The binder, a nanobody, covers a patch of the bacterial target, annotated as dinitrogenase iron-molybdenum cofactor, where a helix lies beside strands, loops and the N-terminus. The surface mixes hydrophobic side chains with polar groups and a lysine's positive charge. All structures and binding effects here are computed, not measured.

Target sequence: MKVAFAIEAGDGLNAQVCPNFGRAPRFLIVDSKDNSTEVLENKAAQEAHGAGTGAAAMISKHGVQAIVAGRFGPKAFDALSAAEIAMYEAPADQTVKTVLVQIQAGTLKKL

Starting nanobody: QVQLVESGGGLVQPGRSLRLSCAASGYITGVLLMAWYRQAPGKQRELVASIFRDGETYYADSVKGRFTISRDNGKNTVYLQMNSLKPEDTAVYYCNVGFFDYWGQGTQVTVSS

Predicted structure:
Amino acid sequence: MKVAFAIEAGDGLNAQVCPNFGRAPRFLIVDSKDNSTEVLENKAAQEAHGAGTGAAAMISKHGVQAIVAGRFGPKAFDALSAAEIAMYEAPADQTVKTVLVQIQAGTLKKL
Amino acid sequence: QVQLVESGGGLVQPGRSLRLSCAASGYITGVLLMAWYRQAPGKQRELVASIFRDGETYYADSVKGRFTISRDNGKNTVYLQMNSLKPEDTAVYYCNVGFFDYWGQGTQVTVSS
Repeated sequence: MKVAFAIEAGDGLNAQVCPNFGRAPRFLIVDSKDNSTEVLENKAAQEAHGAGTGAAAMISKHGVQAIVAGRFGPKAFDALSAAEIAMYEAPADQTVKTVLVQIQAGTLKKL
Repeated sequence: QVQLVESGGGLVQPGRSLRLSCAASGYITGVLLMAWYRQAPGKQRELVASIFRDGETYYADSVKGRFTISRDNGKNTVYLQMNSLKPEDTAVYYCNVGFFDYWGQGTQVTVSS
């Protein structure tokens, strides 16, 4: 299962979740099957318009089943829904590691 | 394919201990996150404890201080030491890896006088 996290700085499980999906500087993709992590720079964050849909397209290309961010804009929500990617909201001050446990416990808000 | 095999369940008196084991086999090495869940009759499955590859752990409030999760990364094996068992711990215990991708068959733990 691949889960992507919109992250501020860092590149590991202690990175903090970014509040805005489309404007996040990068994504951390965690693959639980082979224990790999991959950092994806978010080129869409630089666009004047369509950052949310651009980021959604980028995430879709990486075979991600779920995405975590502080919040999702309406166009990003629509694009991610159309790609059948589950969306989870997490407070921006939480780490990827903390959020992974909240997903396991079923206590993270799923949109 | 990944296979998970739980062992160590049984019938015990309150206050006693059990140690559960789960070995993960197949095409998987150094599993990032391993967990124990439990499901009592008529209830939803709940997370009991989880452990990351680096050894960091998490526990449900109902088991903190009584249960200890540990892992042997070389064997892809996760353990659950259950001390001071109570009747409310009675459940089928499931091993899980890959979030919700791979589940064991479950092992019954019954705590009764």

Numbering runs sequentially along each chain, without an antibody scheme. Initially, the binder's CDR1 backbone hydrogen-bonds to target Asn35, CDR2 and nearby framework residues cover the target helix from Lys97 to Ala105, and CDR3 reaches target Met1 and Val3. Each design is compared with the baseline, the best design so far, and its mutations carry forward only if it ranks higher.

## Design 1: CDR1 and CDR2

With I28Q, F52Q and R53S, the design ranks far lower. In the baseline, binder Phe52 rests against target Leu13, Lys97, Leu100 and Val101, while the other mutated residues make little contact. Placing a polar amide on this largely hydrophobic patch is a plausible cause, but there is no reliable pose to confirm it.

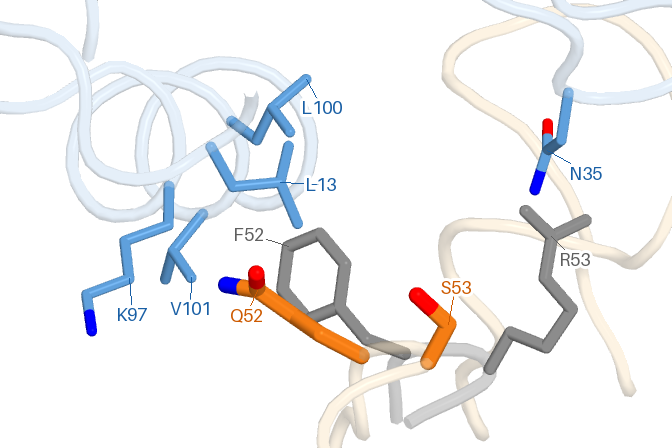
F52Q and R53S near target Leu13, Asn35, Lys97, Leu100 and Val101, with old side chains gray, new ones orange and target residues blue. Only one of the repeated predictions is pictured each time, with dashes for its possible hydrogen bonds; some don't hold up in repeat predictions, and the text doesn't count them.

## Design 2: a hydroxyl in CDR3

F99Y is computed to be unfavorable. Binder Phe99 lies against target Met1, Val3, Ser32 and Leu100; tyrosine trades Val3 for Ile103. The added hydroxyl may suit this mostly nonpolar site poorly and shift the ring.

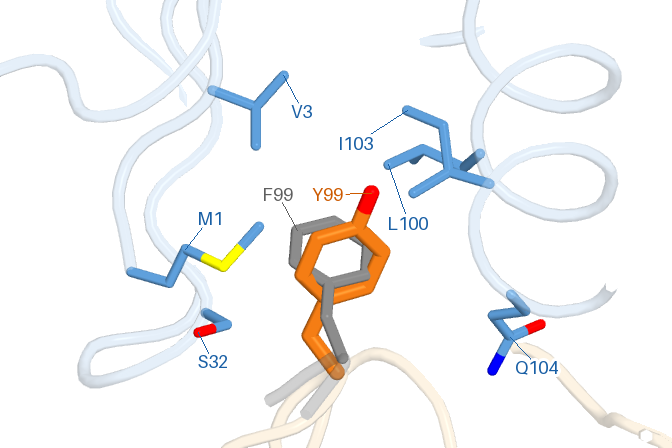
F99Y among target Met1, Val3, Ser32, Leu100 and Ile103.

## Design 3: CDR2 aromatics

Pairing F52L with Y58F ranks lower. Binder Phe58 keeps the tyrosine's contact with target Val101, but binder Leu52 reaches only target Lys97, giving up Leu13, Leu100 and Val101. This suggests that position 52 needs size as well as hydrophobicity, although neither mutation is tested alone.

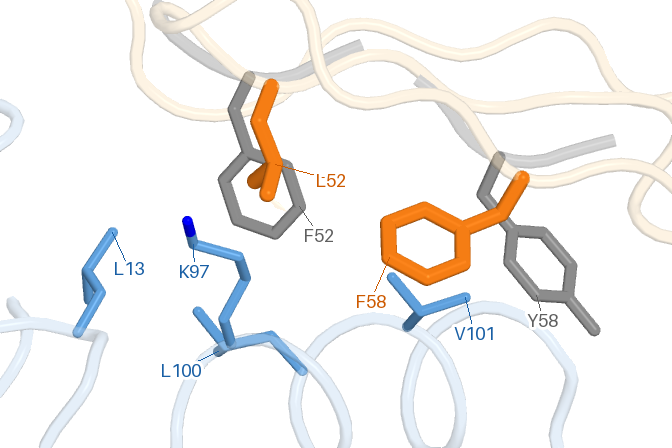
F52L and Y58F beside target Leu13, Lys97, Leu100 and Val101.

## Design 4: charge at position 56

E56R is computed to be strongly unfavorable. Binder Glu56 forms a salt bridge with target Lys97, whereas arginine brings a positive charge close to that lysine. Repulsion probably compounds the loss of the ion pair. Binder Phe52 also loses touch with target Leu13.

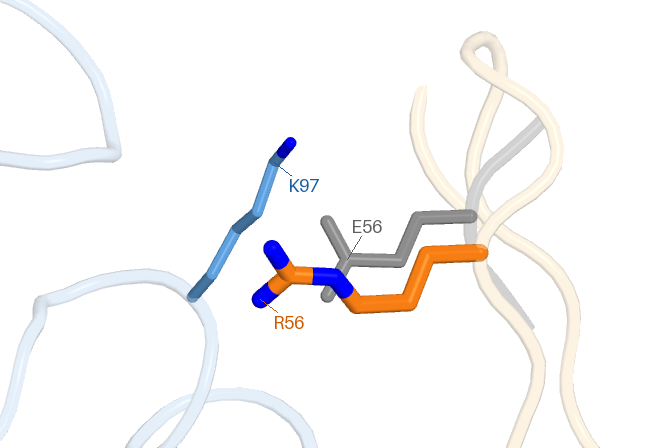
E56R next to target Lys97.

## Design 5: positions 30, 35 and 58

The combination of G30D, A35L and Y58L ranks far lower. Beforehand, binder Gly30 makes a backbone hydrogen bond to target Asn35, binder Ala35 grazes target Gln104, and binder Tyr58 covers target Val101. The variant cannot be placed with confidence, so contacts do not identify the cause.

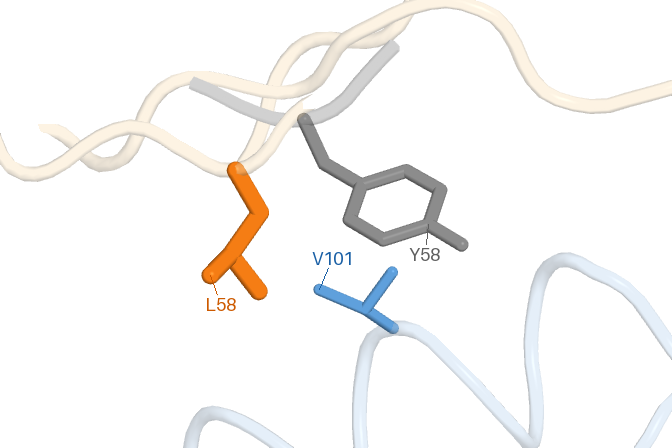
Y58L beside target Val101.

## Design 6: proline in CDR1

V31P ranks higher and becomes the baseline. Like valine, the proline only brushes target Asn35. Elsewhere, binder Tyr27 and Tyr37 gain packing against target Asn35 and Gln104, respectively, while binder Thr29 loses its bond to target Asn35 and binder Phe99 leaves target Met1. Proline restricts the backbone, so the benefit may come from loop shape.

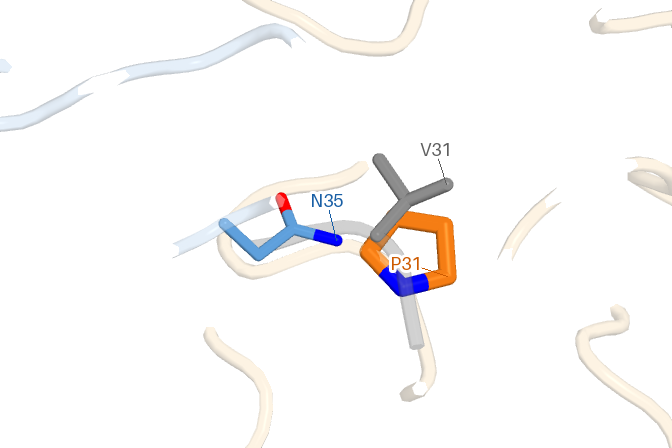
V31P near target Asn35.

## Design 7: across the CDRs

Together, G30L, F52Y and D101N are computed to be strongly unfavorable. Binder Tyr52 gains a hydrogen bond to the target Lys97 backbone but leaves target Leu13. Binder Leu30 loses the backbone bond to target Asn35, and binder Asn101 the bond to target Met1. Any of these losses could contribute.

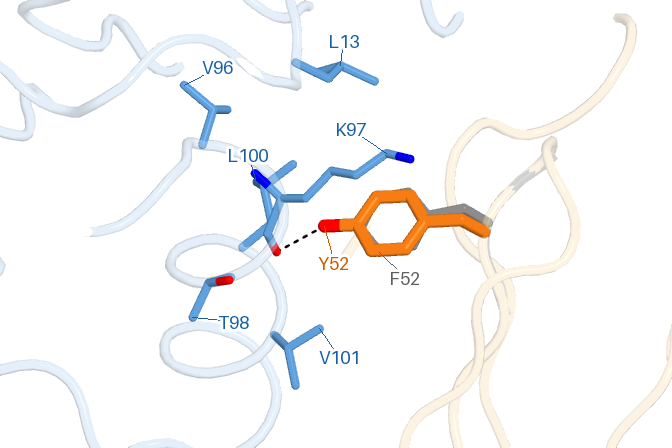
F52Y with target Leu13, Lys97, Leu100 and Val101.

## Design 8: positions 50 and 99

A design carrying S50D and F99H ranks far lower. In the baseline, binder Ser50 hydrogen-bonds to target Gln104, and binder Phe99 contacts target Val3, Ser32 and Leu100. Burying a carboxylate or making the ring more polar could each be costly, but no dependable pose emerges.

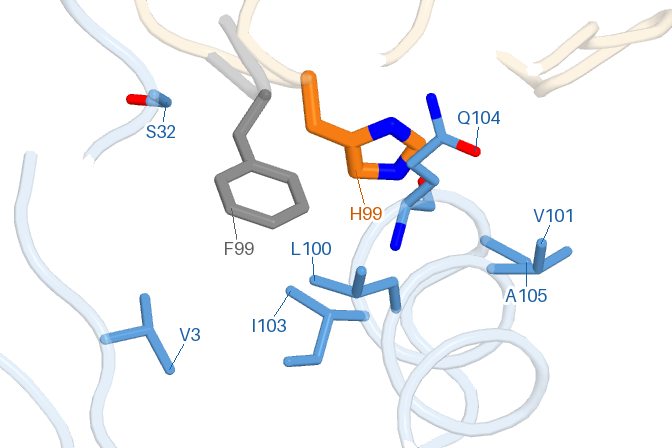
F99H, overlaid on the baseline pose, near target Val3, Ser32 and Leu100.

## Design 9: positions 30 and 32

G30S with L32I is computed to be favorable, and both carry forward. Binder Ile32 keeps leucine's packing and backbone bond with target Asn35 but releases target Leu13. Binder Ser30 gives up its position's bond to Asn35, while neighboring Thr29 gains bonds to target Asp34 and Asn35. CDR1 may settle better along this edge. Binder Phe99 also regains target Met1.

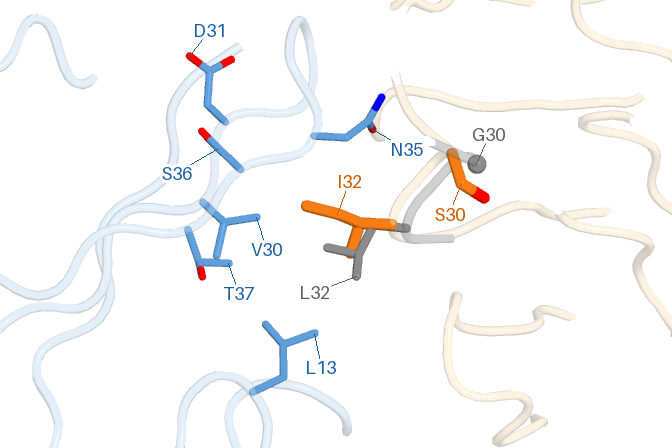
L32I and G30S near target Leu13, Asn35 and Ser36.

## Design 10: positions 28, 56 and 98

With I28T, E56D and G98L, the design ranks higher and takes over as baseline. Binder position 28 still has no stable contact, and Asp56 preserves the salt bridge to target Lys97. Where binder Gly98 only skimmed target Ser32, leucine meets target Leu100, as binder Leu33 now does too. Fuller hydrophobic coverage plausibly outweighs contacts lost elsewhere, though no mutation can be credited alone.

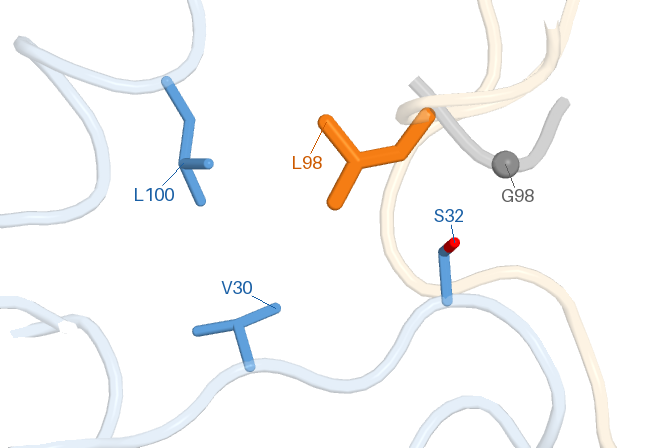
G98L beside target Val30, Ser32 and Leu100.

## Design 11: tryptophan in CDR2

D54W ranks lower. Binder Asp54 forms a salt bridge with target Lys97, while tryptophan finds no lasting contact. The lysine appears to favor having this acid nearby even with binder Asp56 present.

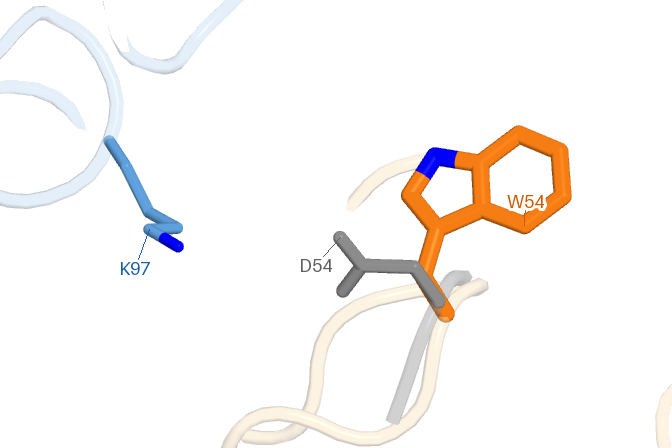
D54W near target Lys97.

## Design 12: positions 29, 50 and 99

The set T29H, S50T and F99T is computed to be unfavorable. Binder Thr50 retains the bond to target Gln104, and binder His29 exchanges target Asn35 for a bond to the Asp34 backbone. Binder Thr99 loses the ring's packing with target Met1, Val3, Ser32 and Leu100, a likely but unisolated cost.

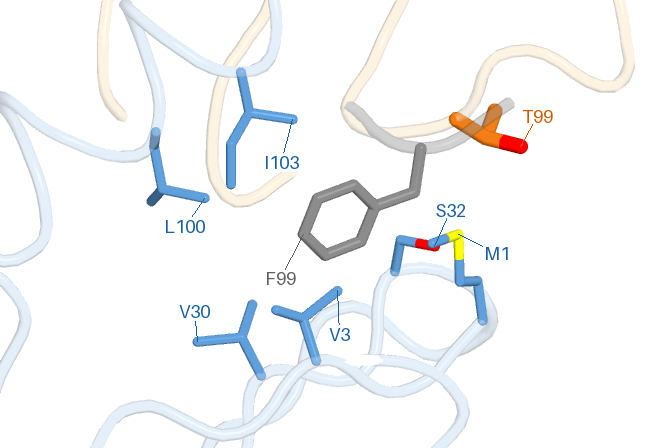
F99T among target Met1, Val3, Ser32 and Leu100.

## Design 13: positions 29, 33 and 52

Introducing T29L, L33G and F52Y gives a design that ranks far lower. Glycine removes the binder side chain that lay against target Leu100 and Gln104, and the other mutations alter residues touching target Asn35 and the helix. With the pose uncertain, their effects remain unresolved.

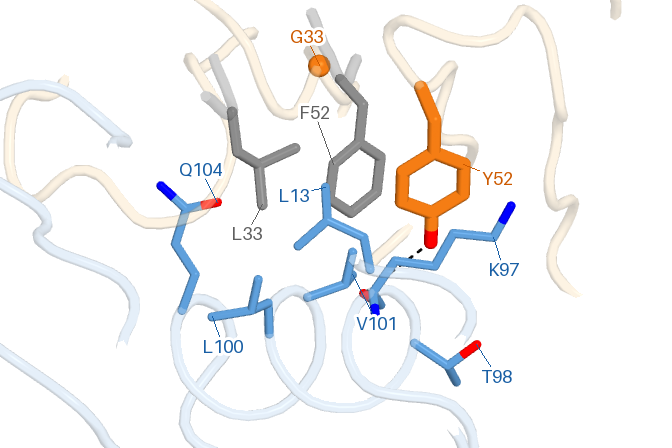
F52Y and L33G near target Leu13, Lys97, Leu100 and Gln104.

## Design 14: positions 52 and 98

F52Y plus L98S is computed to be strongly unfavorable. Binder Tyr52 bonds to the target Lys97 backbone but loses target Val101. Binder Ser98 bonds to target Ser32 and Asn35, yet both it and binder Leu33 lose target Leu100. The new hydrogen bonds, which must compete with water, apparently fail to repay the lost packing.

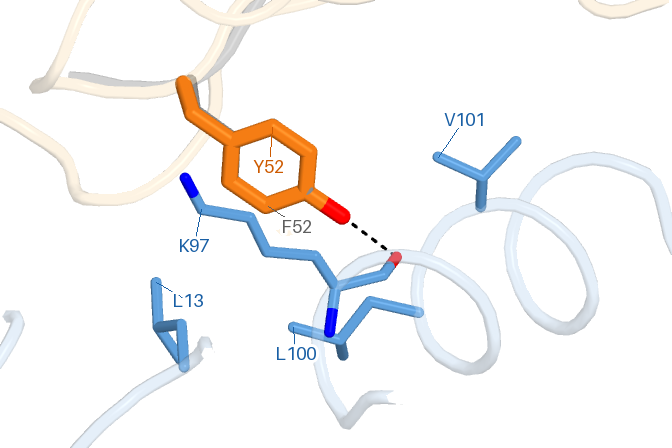
F52Y beside target Leu13, Lys97, Leu100 and Val101.

## Design 15: positions 32, 54 and 58

I32L, D54T and Y58H together rank far lower. Binder Leu32 shifts its packing from target Asn35 to Leu13, and binder His58 still meets target Val101. Binder Thr54 cannot keep the salt bridge to target Lys97, which, as with D54W, probably contributes. Binder Phe99 also loses target Leu100.

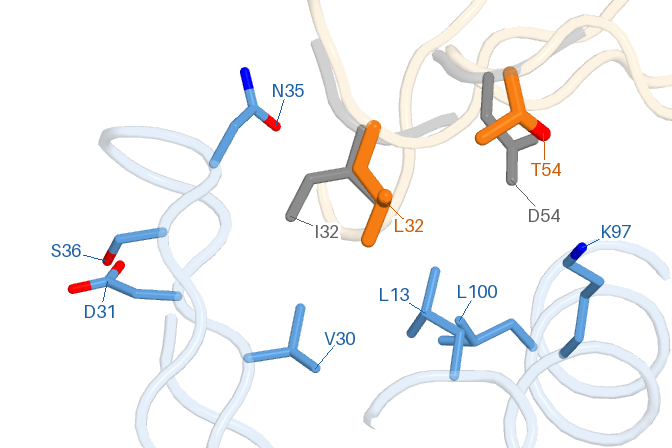
I32L and D54T near target Leu13, Asn35 and Lys97.

## Design 16: positions 27 and 33

Y27S with L33H ranks about level with the baseline, which stays. Binder position 27 makes only glancing contact either way. Binder His33 keeps target Gln104 but loses Leu100, while binder Leu98 gains target Gln104. Gains and losses may cancel.

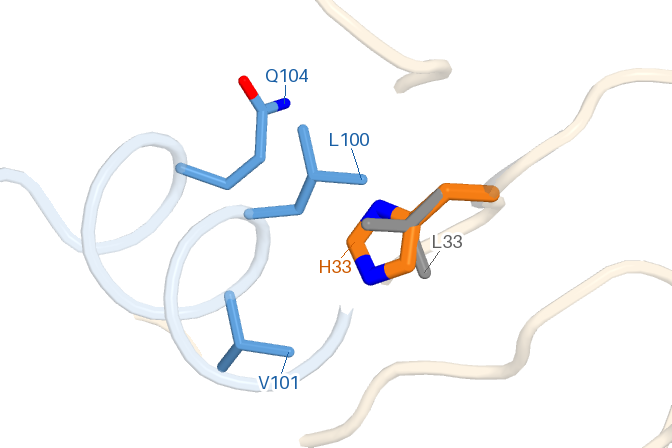
L33H beside target Leu100, Val101 and Gln104.

## What this target wants

Design 10 is the best overall. Carrying I28T, G30S, V31P, L32I, E56D and G98L, it ranks far higher than the start and has a confidently predicted interface.

Final sequence: QVQLVESGGGLVQPGRSLRLSCAASGYTTSPILMAWYRQAPGKQRELVASIFRDGDTYYADSVKGRFTISRDNGKNTVYLQMNSLKPEDTAVYYCNVLFFDYWGQGTQVTVSS

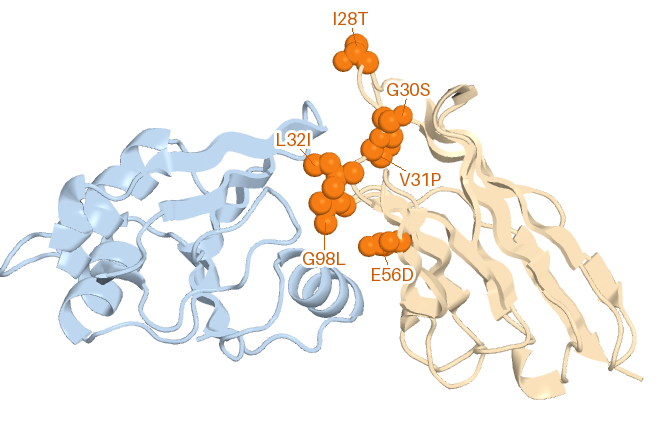
The final complex, with the target pale blue, the binder pale orange and mutated side chains as orange spheres.

The predictions favor hydrophobic coverage around target Leu100, with phenylalanine at binder positions 52 and 99 and leucine at 98. They favor acids at binder positions 54 and 56 facing target Lys97. Around this core, the favored design pairs binder Tyr37 and Ser50 with target Gln104, and a CDR1 containing Pro31 makes backbone bonds with target Asn35.

The clearest changes to avoid are losing the acid at binder position 54, a positive charge at 56 and tyrosine at 99. Smaller or more polar residues at 52, 98 and 99 also accompany weaker predicted binding, though that evidence comes from combined mutations.